Biochemist: The target is the acetolactate synthase small subunit from Thermoproteaceae: MINLRIPQSMDYVGRVVSIVRRAKVTVRTMDVEMKDTAYEVNIQVEGPADEIKWLVAKLDKLPEVLEIREIPIQAAAVAAAVTKGNI

The starting minibinder is: DPPLNITIDADGWEYFVEFMDIMQKGYEKLKKLTSDEKIYEAFERFFVTQIQKFQEAAEESRRKGDGGKTVKRFLKEVKKEIDEILKALQ

A model of the two together, with the target as the first chain:
Amino acid sequence: MINLRIPQSMDYVGRVVSIVRRAKVTVRTMDVEMKDTAYEVNIQVEGPADEIKWLVAKLDKLPEVLEIREIPIQAAAVAAAVTKGNI
Amino acid sequence: DPPLNITIDADGWEYFVEFMDIMQKGYEKLKKLTSDEKIYEAFERFFVTQIQKFQEAAEESRRKGDGGKTVKRFLKEVKKEIDEILKALQ
């Protein structure tokens, strides 16, 4: 999963879509939510790790990306378990 | 409700790509016709409205199993609305 925070601008949503479309990955879901002064975008992708790294690197180069995080599905599950269990 | 919250799944992805292309091309033309920031803000609100309607149209197409006919009709209507907006600014 890739989590982005971008300005509330359709231009940035479109740039994200254009970059994701070029990646050799499968888009499972894309969520767009308006939060405060930003759009929060969550993109669930499946594909080779090197393609996903390329995708994240390209998205990170966008000049107005406020935050970007890559959370692999396995790592997200482990992080959720650790937080819940407090082990 | 008030905050935009949409989800596009794998079946709707290529239609969403087309939707974003329509909106971006319309916005690029809008920027050539005016420099009024209030008009840009109004178009951004229009975008938010249309993206919500897109999700509704895509969900309806999936529910009906109509091969995307509902969402395709929506895309044609959005393009027509944008052309009308641009014509009004000329």

Structural biologist: All structures and outcomes here are computed predictions, with nothing measured in a lab.

Biochemist: What does I8Q/Q24H do to the binder?

Structural biologist: I8 pairs backbones with target M30, and Q24 rests on target G14. The modelled interaction gets weaker. H24 hydrogen-bonds to target D11, but pairing with target M30 and M34 disappears, suggesting a loosened binder strand.

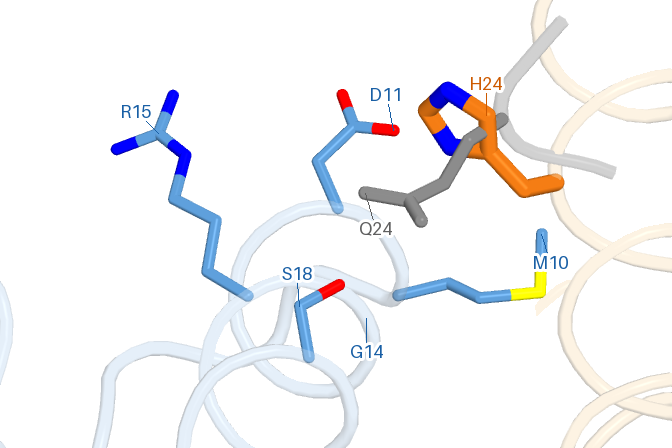
Q24H is shown with the old side chain gray, the new orange, and target residues, including D11 and G14, blue. Here and below, any dashes link polar atoms that lie close in one sampled model; the text goes by what most predictions agree on, which may be fewer bonds.

Biochemist: And N5D/Y27K?

Structural biologist: N5 touches target E33, and Y27, on the first helix, touches target M10. Predicted affinity is about unchanged. K27 forms a salt bridge with target D11, perhaps offsetting repulsion between D5 and target E33.

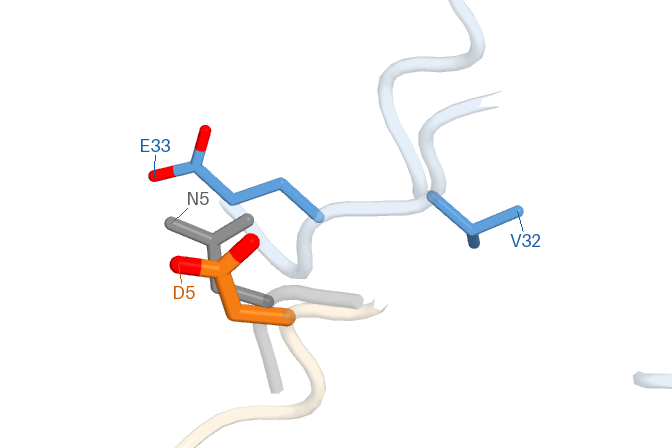
N5D appears with target V32 and E33.

Biochemist: What about N5M/F16L?

Structural biologist: N5 contacts target E33, while F16 lies against target V17 and M30. The pair is predicted to be tolerated, without gain. M5 reaches target V32, M34 and Y39, possibly compensating for the smaller L16, which only grazes its partners.

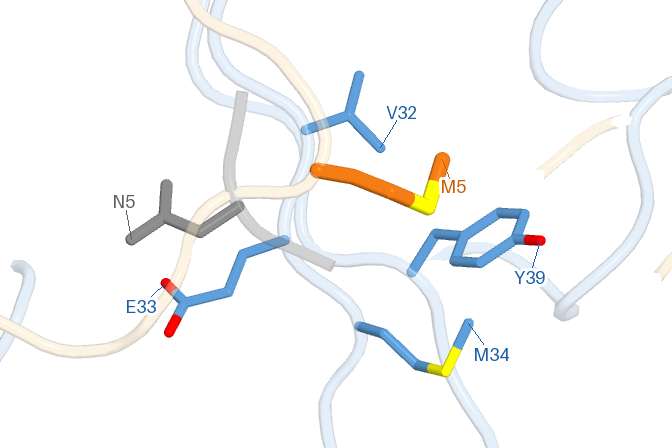
N5M appears with target V32, M34 and Y39.

Biochemist: How does E44A/F47I fare, on the second helix?

Structural biologist: E44 touches target S9 and hydrogen-bonds to target M10's backbone; F47 covers target M10 and V13. Predicted affinity is lower. I47 keeps only M10, and A44 has no lasting contact, so the missing hydrogen bond may contribute.

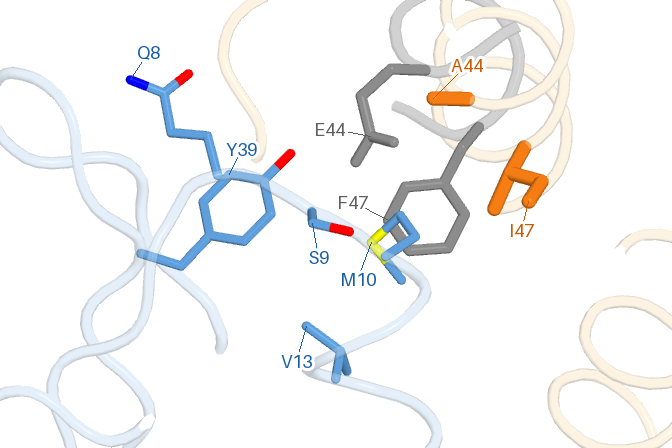
E44A/F47I is drawn with target S9, M10 and V13.

Biochemist: And K31H/E44F?

Structural biologist: K31 has no stable target contact, whereas E44 holds target M10's backbone. These mutations are predicted to be damaging. H31 stays unengaged, and F44 meets target Q8, S9 and Y39, packing that apparently cannot replace the hydrogen bond.

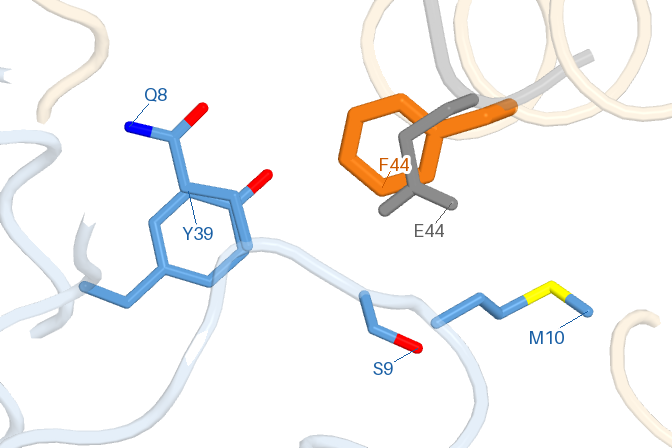
E44F is drawn with target Q8, S9, M10 and Y39.

Biochemist: What happens with M23L/Y27L?

Structural biologist: Both original residues lean on target M10. The modelled interaction holds about steady. L23 retains that contact and L27 shifts to target D11, while binder M20 and I51 close on M10, perhaps keeping it covered.

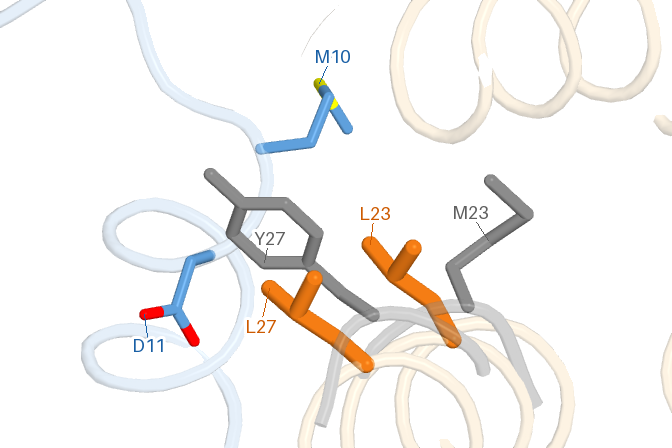
M23L/Y27L appears with target M10 and D11.

Biochemist: And I6L/E44L?

Structural biologist: I6 pairs with and packs against target V32; E44 bonds to target M10. Predicted affinity is far lower. The binder cannot be placed reliably, so no new contacts are available to explain the drop.

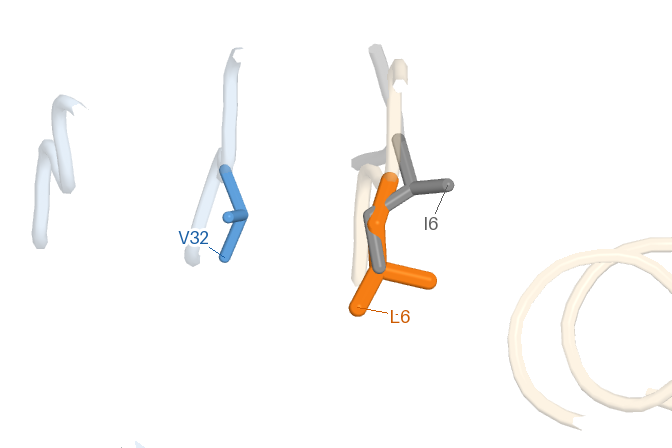
I6L is shown with target V32.

Biochemist: What does N5K/D9K do?

Structural biologist: N5 touches target E33, and D9 skims target R28 and T29. The lysines are predicted to be tolerated, leaving the starting sequence as the working design. K5 touches E33 without a salt bridge and K9 brushes R28, suggesting that charge matters little here.

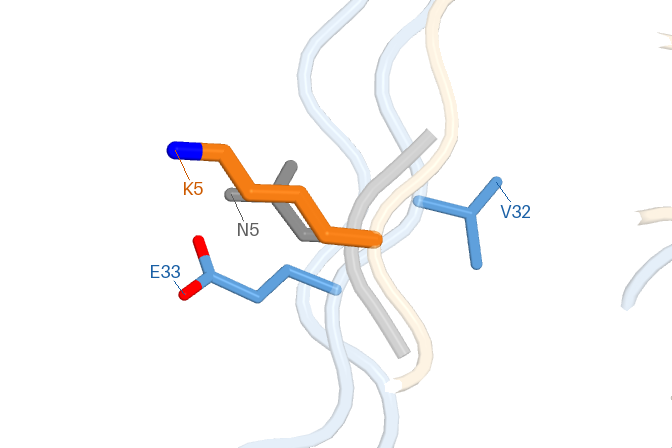
N5K is shown with target V32 and E33.

Biochemist: How about E28R/I51A?

Structural biologist: E28 sits near the similarly negative target D11; I51 has no persistent target contact. The modelled interaction gets stronger, and this becomes the working design. R28 forms a salt bridge with D11 despite nearby target R15, and binder Q24 gains a bond to D11's backbone. Replacing repulsion with attraction probably helps, though A51, still out of contact, could contribute.

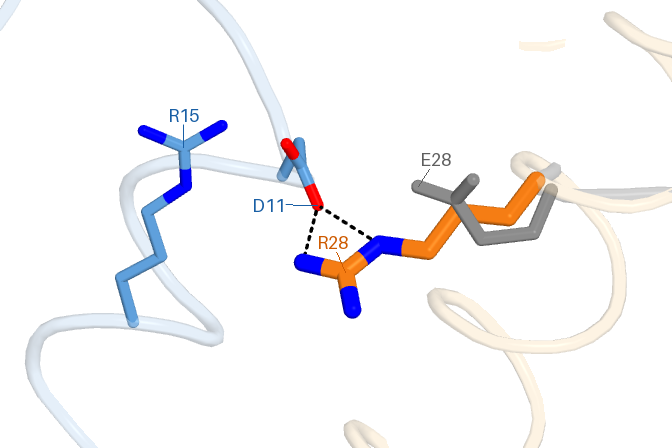
E28R appears with target D11 and R15.

Biochemist: From there, what about I8Y/F43M?

Structural biologist: I8 pairs with target M30, and F43 touches target M10. This variant is predicted to be severely damaging. Y8 only grazes target R28, M43 disengages, and pairing with target M30 and M34 is lost. The bulky ring may displace the strand.

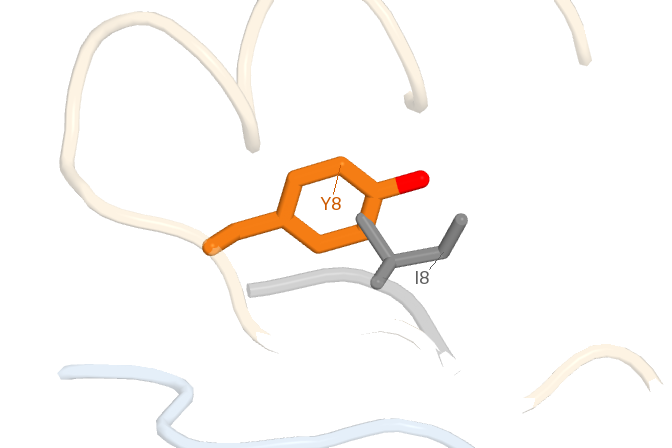
I8Y is shown with the old binder overlaid on the new pose and no target residue near enough to draw.

Biochemist: And Q24Y/F47L?

Structural biologist: Q24 hydrogen-bonds to target D11 and rests on target G14; F47 touches target M10. Predicted affinity is lower. L47 keeps its contact, but Y24 hardly engages D11, and binder R28 loses its salt bridge. Tyrosine may be too large for this polar network.

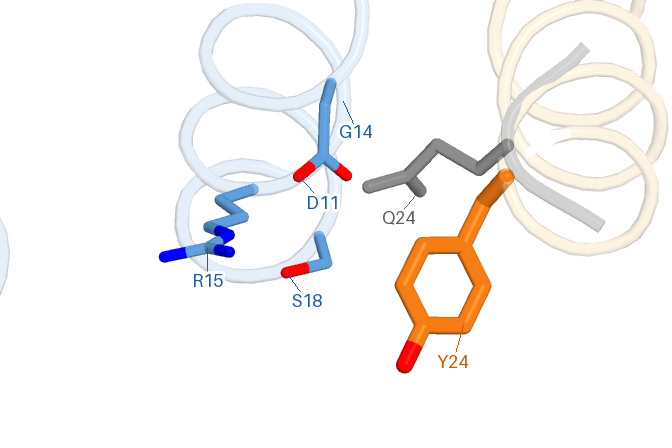
Q24Y is drawn with target D11, G14 and R15.

Biochemist: What comes of D1S/Y27R?

Structural biologist: D1 has no regular target partner, while Y27 lies against target M10 and D11. The pair is predicted to be advantageous and joins the working design. S1 remains free, and R27 takes over the D11 salt bridge from binder R28. Charge complementarity is a plausible reason, although neither mutation is tested alone.

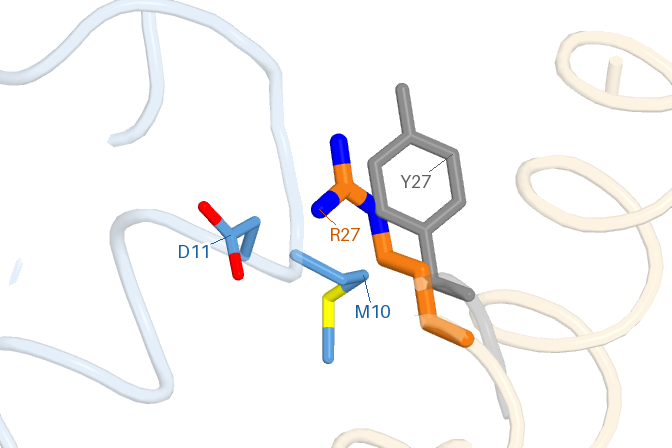
Y27R is drawn with target M10 and D11.

Biochemist: And P3T/L4I?

Structural biologist: P3 brushes target M34; L4 pairs with M34 and nestles against target V32 and Y39. The modelled interaction gets weaker. T3 makes only glancing contacts, and I4 keeps the backbone bond but loses the packing, perhaps because isoleucine's branching fits poorly.

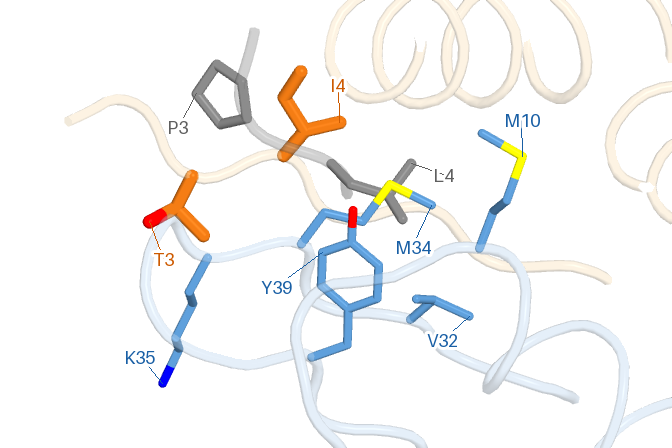
P3T/L4I appears with target V32, M34, K35 and Y39.

Biochemist: What about I6V/F16Y?

Structural biologist: I6 sits against target V32, and F16 against target V17. Predicted affinity is lower. Y16 touches target V17 and M30, while V6 keeps only its backbone bond. Either the shorter side chain or a hydroxyl in nonpolar surroundings could be responsible.

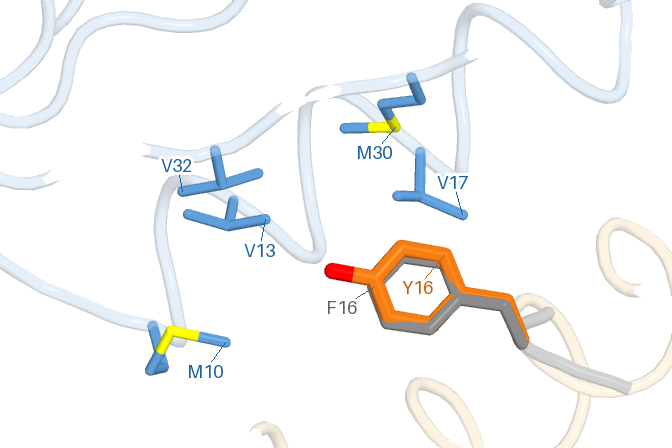
F16Y appears with target V17, M30 and V32.

Biochemist: And D9S/F16Y?

Structural biologist: D9 skims target R28 and T29, and F16 contacts target V17. The modelled interaction gets much weaker. S9 stays peripheral, Y16 again meets target V17 and M30, and binder I6 loses its packing against target V32. Tyrosine is the shared suspect, but the contacts don't explain the larger drop.

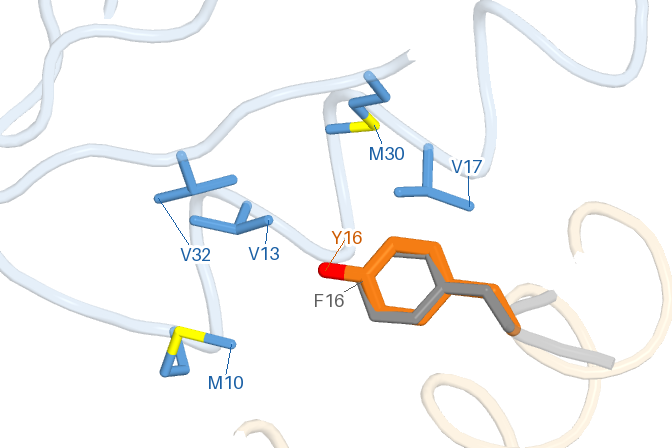
F16Y is shown with target V13, V17 and M30.

Biochemist: How does K38R/F47S fare?

Structural biologist: K38 lacks a lasting target contact, and F47 rests on target M10. Predicted affinity is higher, so the working design takes both mutations. R38 stays unengaged, S47 still touches M10, and binder M20 gains target G14 and V17, although R27 loses its salt bridge. A smaller residue may let the helices settle, but that is uncertain.

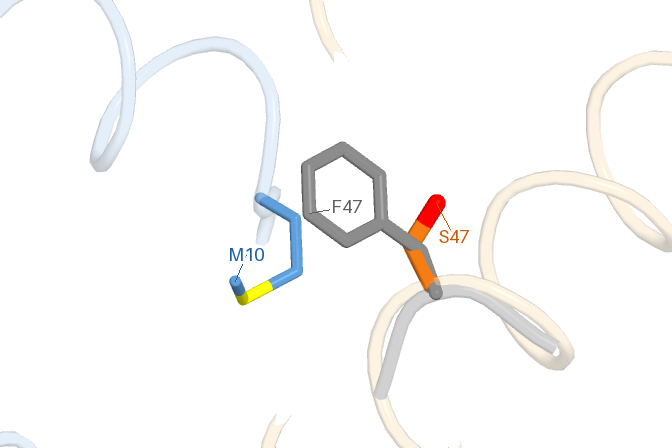
F47S is shown with target M10.

Biochemist: And I6V/I8E?

Structural biologist: I6 and I8 pair with target V32 and M30, respectively. The combination is predicted to be very damaging. V6 now pairs with target M30 and E8 with target R28, so the strand slips by two residues, possibly drawn by glutamate's attraction to arginine.

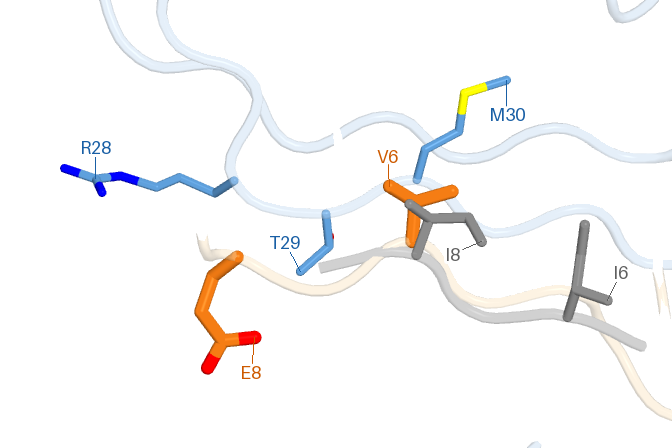
I6V/I8E appears with target R28, T29 and M30, with the old binder overlaid on the new pose.

Biochemist: Which design is best overall?

Structural biologist: The one carrying D1S/Y27R/E28R/K38R/F47S/I51A, with a confidently modelled interface and far higher predicted affinity than the start: SPPLNITIDADGWEYFVEFMDIMQKGRRKLKKLTSDERIYEAFERFSVTQAQKFQEAAEESRRKGDGGKTVKRFLKEVKKEIDEILKALQ

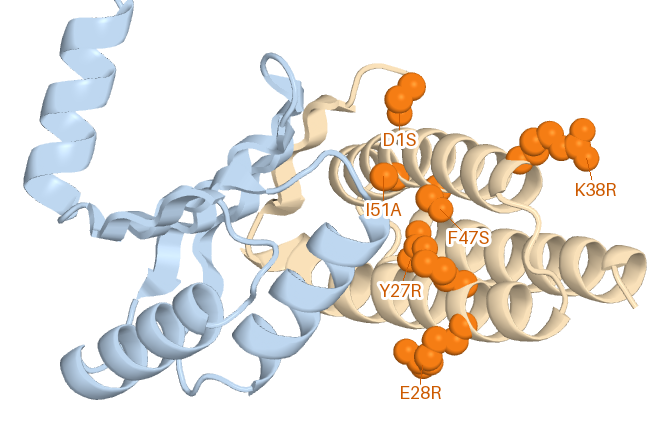
The final complex has the target pale blue, the binder pale orange, and side chains changed from the start as orange spheres.

Biochemist: So what does this target want from a binder?

Structural biologist: The predictions favor a binder whose L4, I6, I8 and A10 pair backbones with target M34, V32, M30 and R28, with T7 hydrogen-bonding to target D31. Hydrophobic W13, F16 and M20 on the binder cover the target's nonpolar face, including M10, V13, V17 and M30. Around target D11, they favor glutamine at binder position 24 and arginines at 27 and 28. Around target M10, they favor glutamate at 44 to bond with the backbone, and small residues at 47 and 51.

The mutations come in pairs, so individual preferences remain inferences. Binder position 5 appears permissive, but the predictions argue against reshaping the aliphatic side chains at 4, 6 and 8, putting tyrosine at 16 or 24, or making 44 nonpolar.